# Exploring a minibinder's interface with a Thermus scotoductus protein

The target was an alpha-D-phosphohexomutase alpha/beta/alpha domain-containing protein from Thermus scotoductus, possibly just one domain of it.

Target sequence: MRIRFGTEGFRGVIGKEFTFDVIRHLAGAYGLFLQERGETRVVVGHDTRFMAETFGRAFAAHLSGMGLEVFLLKGPVPTPLLSFAVRHLEAGGGVMVTASHNPPEYLGVKFKDSTGGPLAPESYKVLETLLLKKGPFKERPLCTRQNLHRA

Starting minibinder: SMKEKVRNIIKGYMDFAKEQGISVEEAKEHLRIFWPILLALAEVYITEEEFMKEVDEYIEENQ

Modelled complex:
């Protein structure tokens, strides 16, 4: 699957570009990216947008199924609170399901580094390479997630 | 102690917010709205009223 990131991550219309298949591939690539860097812990959060919680849970489930220790924040959060949680939990990174000021049919995924800051452009290029070379990523049933924490 | 954990999470977020250029007023609003997540991160169980009392005391002490 070929996915191109903008400066603020991935964005798309729900049901068109922004699908559960895309979430699976993004989670697979991001999970590998973290694991290759020796990271084991990740925070996942979402805003109030339509289906943001559902996609956030799917993202978290896939990461958990890869063996990462995942902290899925309960309920919608502003981006600063997610970034704070990354630093507080000493996580390797974070995932925010949001589309900020886009029209309501849009959703997106932003990645955070271990400082809680935005993922560097070089790291997004690594994610794009992983998406091209390592996909497709498996479906993962939610009932087998043992490393998922709800905060 | 439980009170110490609550004070630490409040201080932690307020310090982080300051680093990000977020006003004290906006950061307080985040604490008011999203208090259950802050308490889960701190691993404590207190009421919203008790949490916000600690928030107000922290802000008053650090003005």
């Amino acid at each position: 699957m070929r996915i191109r990131f903008g400066t603020e991550g991935f964005r798309g219309v729900i049901g068109k570009e922004f699908t559960f298949d895309v979430i699976r591939h993004l989670a697979g690539a991001y999970g590998l990216f973290l694991q290759e860097r020796g990271e084991t812990r990740v925070v996942v959060g979402h805003d109030t947008r339509f289906m943001a919680e559902t996609f956030g849970r799917a993202f978290a489930a896939h990461l958990s199924g890869m063996g990462l220790e995942v902290f899925l924040l309960k309920g919608p959060v502003p981006t600063p609170l997610l970034s704070f949680a990354v630093r507080h939990l000493e996580a390797g990174g974070g995932v925010m399901v949001t589309a900020s000021h886009n029209p309501p049919e849009y959703l997106g995924v932003k990645f955070k580094d271990s400082t809680g800051g935005p993922l560097a452009p070089e790291s997004y290029k690594v994610l794009e390479t992983l998406l091209l070379k390592k996909g497709p990523f498996k479906e993962r049933p939610l009932c087998t997630r043992q490393n998922l924490h709800r905060a | 102690s439980m009170k110490e954990k609550v004070r630490n999470i409040i201080k932690g977020y307020m310090d982080f917010a300051k680093e990000q250029g977020i006003s004290v007023e906006e950061a307080k609003e985040h604490l008011r709205i999203f208090w259950p997540i802050l308490l889960a991160l701190a691993e404590v169980y207190i009421t919203e009223e008790e949490f916000m009392k600690e928030v107000d005391e922290y802000i008053e002490e650090n003005q």

The site centered on a largely nonpolar target helix running from Pro80 to Leu89, along with the preceding loop and nearby strand residues. The 63-residue binder met it with two helices and their connecting loop. All higher residue numbers belong to the target.

Every structure here, and every gain, loss or tie, is a computational estimate rather than a measurement. Each trial modified the baseline, meaning the best design so far.

## 1. Pro36Leu

Pro36, in the binder's second helix, had no consistent contact with the target. Versus the baseline, Pro36Leu was predicted to bind worse. Leucine made no lasting contact either, so the interface offered no explanation, and proline stayed.

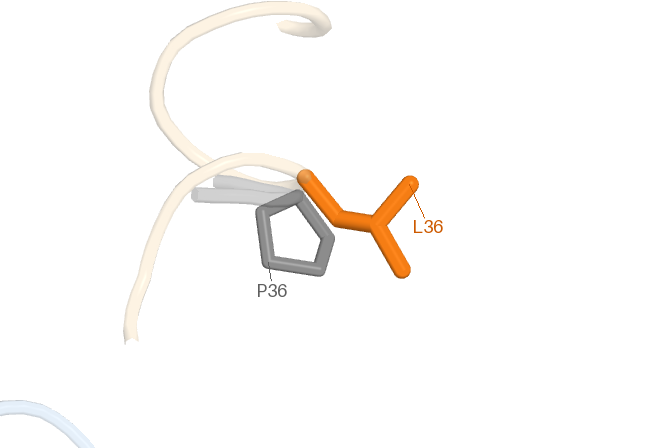
Pro36Leu, with no target residue near enough to draw; close-ups show the old side chain in gray, the new in orange and target residues in blue. Here and below, any dashes link polar atoms that lie close in one sampled model; a bond that most other predictions lack is treated as absent in the text.

## 2. Leu41Tyr

Leu41, in the second helix, lay against the target's Phe84, Ala85, His88 and Leu89, with a backbone hydrogen bond to His88. After Leu41Tyr, the binder was expected to bind much more loosely. The complex could not be modelled reliably. Tyrosine's long ring and polar tip may have fitted this mostly greasy niche poorly, and leucine remained.

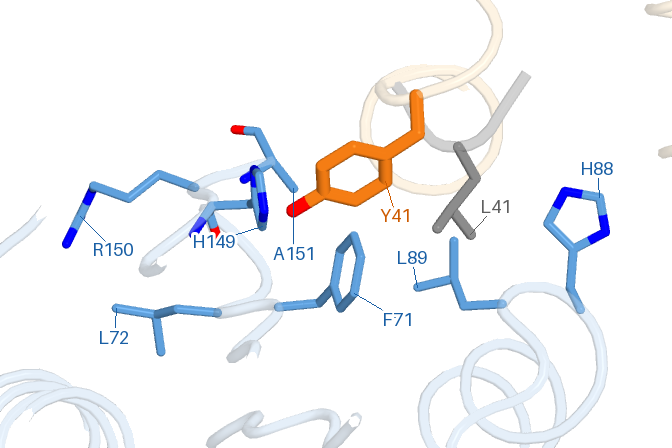
Leu41Tyr with target residues including His88, Leu89 and Ala151.

## 3. Ile22Ala

Ile22 reached from the binder's loop to the target's Pro80. With Ile22Ala, computed affinity fell sharply. Alanine lost that contact, and Leu41 stopped packing against His88. A lone methyl was probably too short to cover the proline ring, so isoleucine stayed.

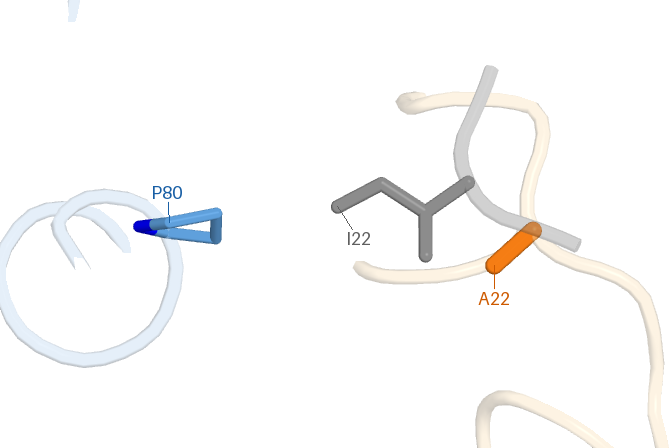
Ile22Ala beside the target's Pro80.

## 4. Phe34His

Phe34, in the second helix, rested on the target's Pro78 and Leu81. Phe34His was predicted to bind better than the baseline and was carried forward.

Histidine kept both contacts and hydrogen-bonded to the backbone of Pro76, while the binder's Ile37 picked up Leu73. A flat ring with polar nitrogens plausibly suited this boundary between nonpolar side chains and exposed loop backbone.

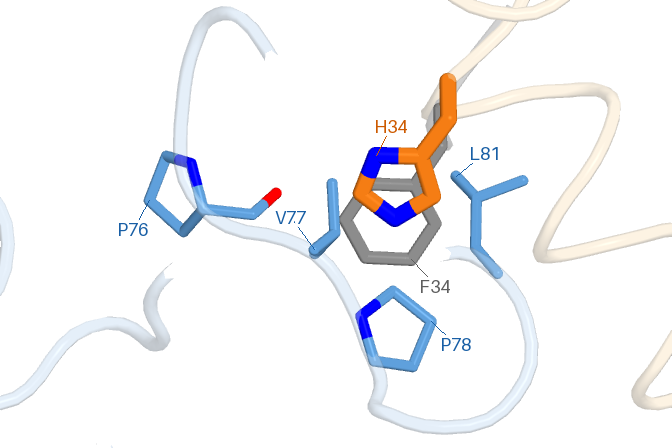
Phe34His with the target's Pro76, Val77, Pro78 and Leu81.

## 5. His34Arg

The next substitution replaced that histidine, with its Pro76 bond and its packing against Pro78 and Leu81. After His34Arg, predicted binding was far looser, and histidine was retained.

Arginine still bonded to Pro76 and touched Val77 and Leu81, but left Pro78. The binder's His30 gained Pro80, while Ile37 lost Leu81 and Leu41 lost Phe84. The hydrogen bond alone was apparently not enough, and the long side chain may have unsettled the helix's packing.

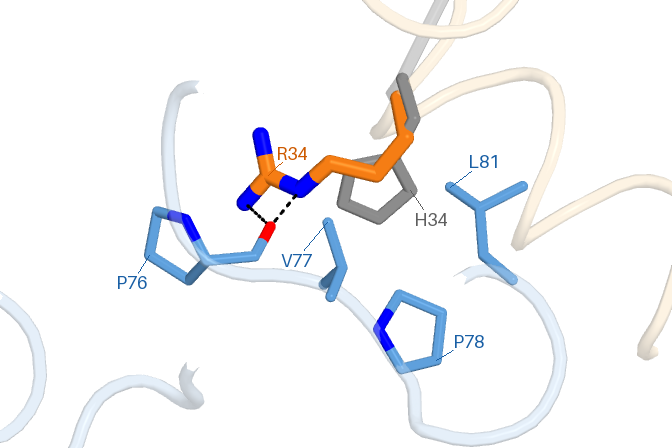
His34Arg with the target's Pro76, Val77, Pro78 and Leu81.

## 6. Ile37Phe

Ile37, a turn further along, touched the target's Leu73 and Leu81. Ile37Phe left computed affinity greatly diminished and was dropped. The ring reached the same leucines, and the binder's Leu38 gained Phe84, but Ala40 lost Ala151. Extra bulk may have levered this part of the helix off the target.

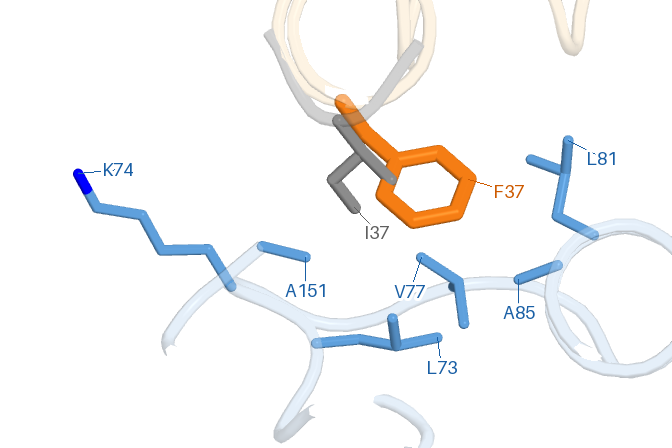
Ile37Phe with target residues including Leu73, Leu81 and Ala151.

## 7. Glu19Asp and Ala42Leu

Glu19, in the first helix, formed a salt bridge with the target's Arg87, while Ala42, in the second, had no regular partner. Together, Glu19Asp and Ala42Leu were predicted to bind far worse, and neither was kept.

No trustworthy binding arrangement emerged. Aspartate might have fallen short of Arg87, or leucine might have crowded the binder's fold, but the pairing left the cause unresolved.

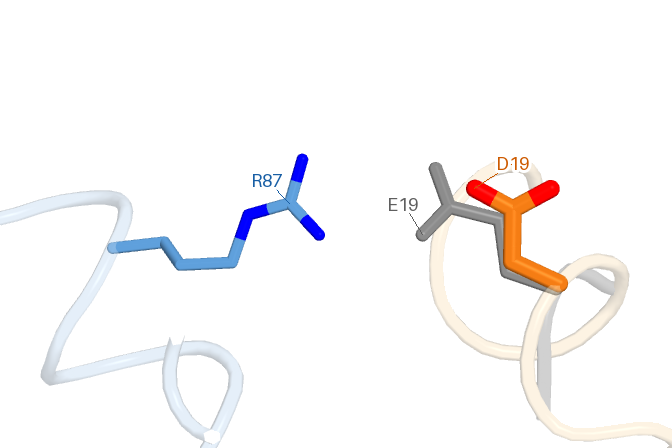
Glu19Asp beside the target's Arg87.

## 8. His30Pro and Ile37Leu

In the second helix, His30 touched the target's Pro78, and Ile37 touched Leu73 and Leu81. After His30Pro and Ile37Leu, the binder was expected to hold much more loosely, so both were discarded.

Pro30 lost Pro78, while Leu37 kept both leucines and added Ala151. Elsewhere, the binder's Phe16 lost Arg87, Ile22 lost Pro80, and Leu38 traded Leu81 for Phe84. Proline can distort a helix, which would fit such scattered changes, but neither substitution was tested alone.

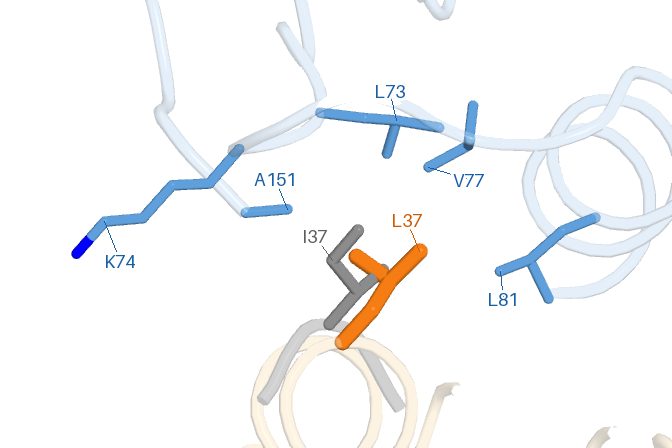
Ile37Leu with target residues including Leu73, Leu81 and Ala151.

## 9. Ile37Val

The baseline still had Ile37 against the target's Leu73 and Leu81. With Ile37Val, predicted affinity improved, giving a new baseline.

Valine kept Leu81 but gave up Leu73, so added contact did not explain the gain. Taken with the phenylalanine result, this suggested a tight space where a smaller side chain let the helix settle more comfortably.

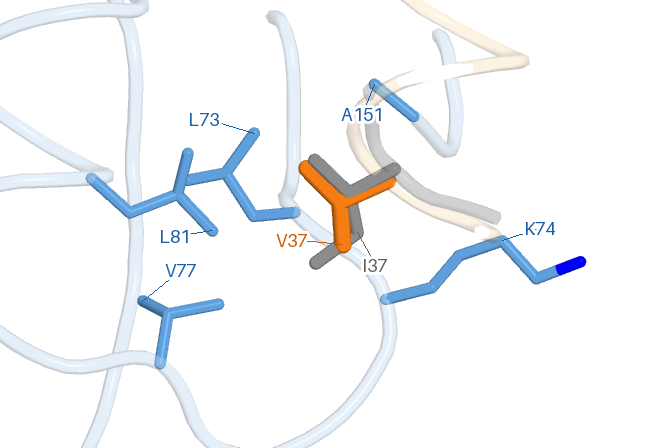
Ile37Val with target residues including Leu73, Lys74 and Leu81.

## 10. Tyr13Val

Tyr13, in the first helix, leaned on the target's Leu81 and Phe84. Versus the baseline, Tyr13Val was computed to bind much worse, and tyrosine stayed. The variant's placement was uncertain. Valine probably could not fill the space left by tyrosine, and it is also less at home in a helix.

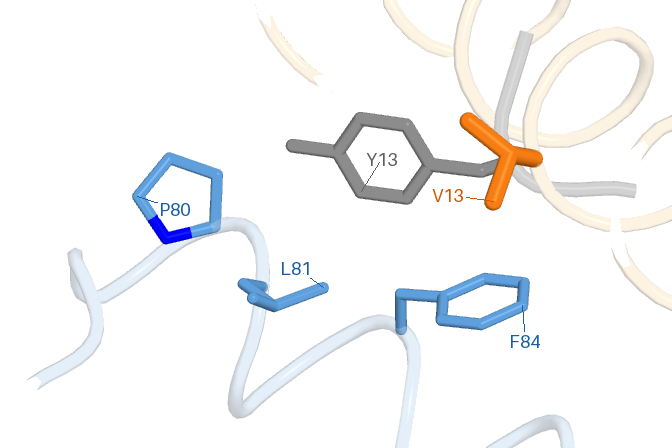
Tyr13Val with the target's Pro80, Leu81 and Phe84.

## 11. Gly12Val

Gly12, in the first helix, only grazed the target's Phe84. After Gly12Val, binding was predicted to be far looser, and the substitution was rejected. Again there was no dependable model of the complex. Valine branches right beside the backbone and may have needed more room than Phe84 allowed.

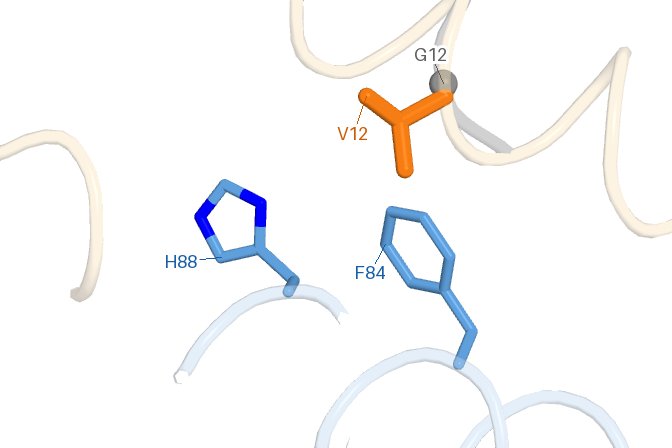
Gly12Val laid onto the earlier design's pose, with the target's Phe84 and His88.

## 12. Gly12Phe

The same glycine, just brushing Phe84, was next replaced with an aromatic ring. With Gly12Phe, computed affinity dropped steeply, so glycine remained. The ring contacted the target's Phe84 and His88, while Leu41 lost its backbone bond to His88. As with valine, crowding seemed a likely cause.

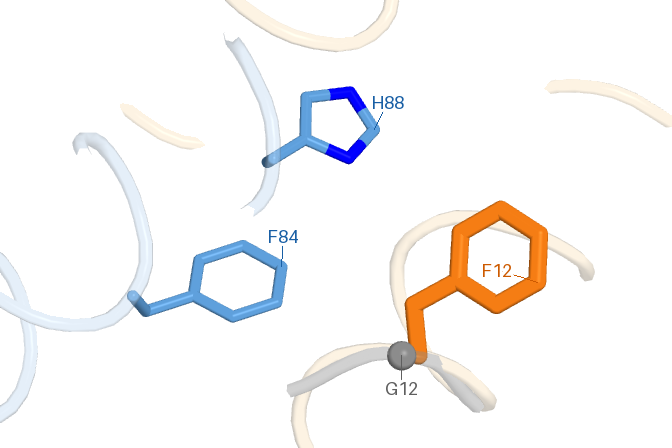
Gly12Phe with the target's Phe84 and His88.

## 13. Ile10Val

Ile10, in the first helix, had no persistent target contact. Ile10Val was predicted to bind about as well as the baseline, which stayed unchanged. Valine also sat clear of the target, where one methyl group presumably mattered little.

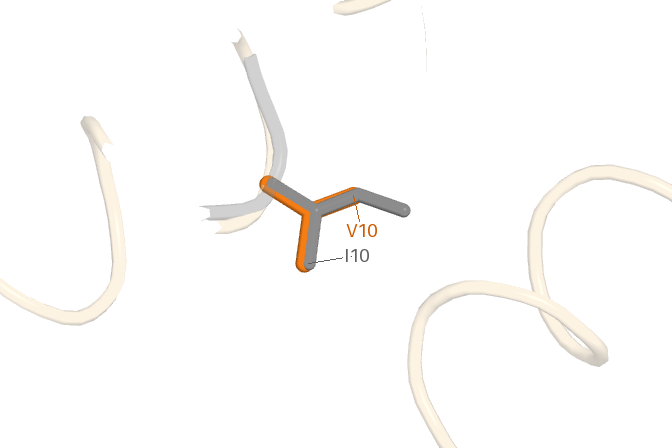
Ile10Val, with no target residue near enough to draw.

## 14. Ile9Val and Tyr13Phe

In the first helix, Ile9 touched the target's Phe84 and His88, and Tyr13 touched Leu81 and Phe84. After Ile9Val and Tyr13Phe, expected binding was much looser, and both were dropped.

Val9 kept Phe84 but lost His88, while Phe13 kept both partners. The shorter reach at position 9, the missing hydroxyl at 13, or both could have been responsible.

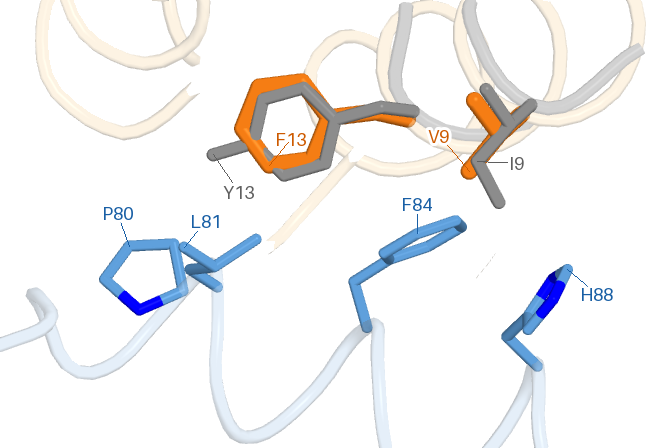
Tyr13Phe and Ile9Val with the target's Pro80, Leu81, Phe84 and His88.

## 15. Phe16Tyr

Phe16, in the first helix, spread across the target's Pro80, Ser83, Phe84 and Arg87. With Phe16Tyr, predicted affinity was essentially retained, and phenylalanine stayed. Tyrosine met the same residues, suggesting that the ring did the work and the hydroxyl was merely tolerated.

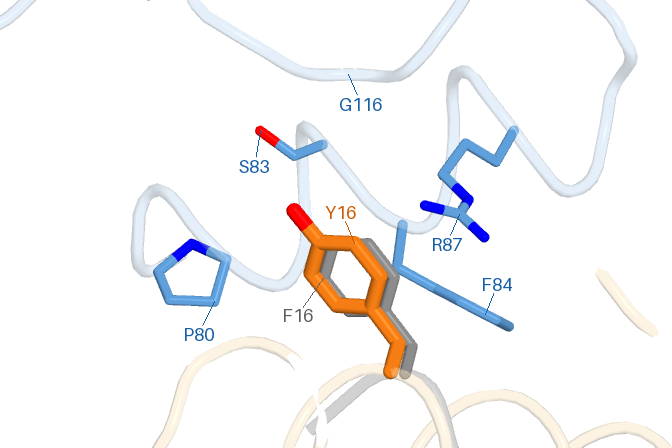
Phe16Tyr with target residues including Pro80, Ser83, Phe84 and Arg87.

## 16. Gly12Ala and Leu38Phe

Gly12 still skimmed the target's Phe84, while Leu38, in the second helix, touched Leu81. Versus the baseline, Gly12Ala with Leu38Phe was predicted to bind better, and both were adopted.

Ala12 settled against Phe84, and Phe38 spanned Leu81 and Phe84, although Leu41's backbone bond to His88 disappeared. A helix-friendly methyl and a broader ring may have enclosed Phe84 more snugly, but their separate contributions were unknown.

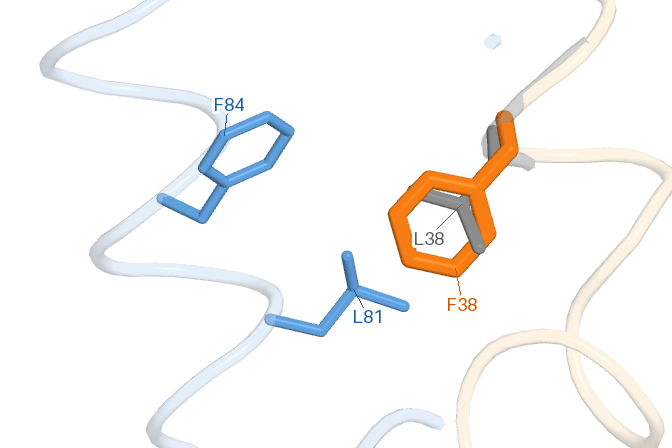
Leu38Phe with the target's Leu81 and Phe84.

## 17. Ala12Ser

The new Ala12 rested against the target's Phe84. After Ala12Ser, the binder was expected to bind much as before, so alanine was kept. Serine held that contact, and Leu41's bond to His88 returned without an evident benefit. Small size appeared to matter more here than polarity.

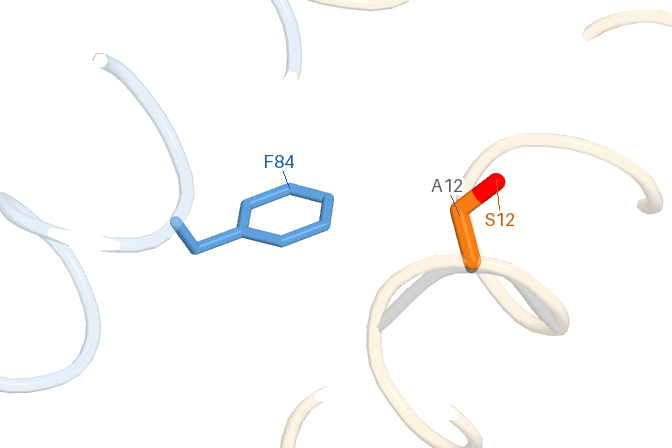
Ala12Ser beside the target's Phe84.

## The best design

The best design came from trial 16 and carried Gly12Ala, Phe34His, Ile37Val and Leu38Phe. It was predicted to bind far better than the start, with a confidently modelled interface in which Val37 touched the target's Lys74, Leu81 and Ala151.

Final sequence: SMKEKVRNIIKAYMDFAKEQGISVEEAKEHLRIHWPVFLALAEVYITEEEFMKEVDEYIEENQ

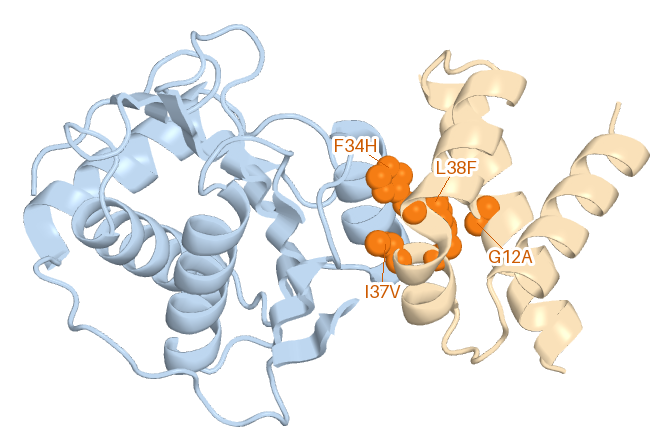
The final complex, with the target in pale blue, the binder in pale orange and the side chains changed from the start as orange spheres.

## What this target wants

The predictions favored close, largely nonpolar packing around the target's Leu81 and Phe84. On the binder's first helix, that meant Ile9, Tyr13, phenylalanine or tyrosine at 16, and a small alanine or serine at 12. On the second, it meant a compact valine at 37, leucine at 41 and, in company with Ala12, phenylalanine at 38.

At the edges, the favored design covered the target's Pro80 with Ile22 and used His34 to combine ring packing with a hydrogen bond to Pro76. It also kept His30 on Pro78, Ala40 on Ala151 and the Glu19 salt bridge to Arg87, though none of these was tested alone.

The predictions argued against valine or phenylalanine at 12, arginine at 34, phenylalanine at 37, tyrosine at 41, and sharply shortening 13 or 22. Leucine in place of Pro36 was also disfavored despite lying off the interface. Overall, they favored side chains sized to their space, even when a larger one touched more of the target.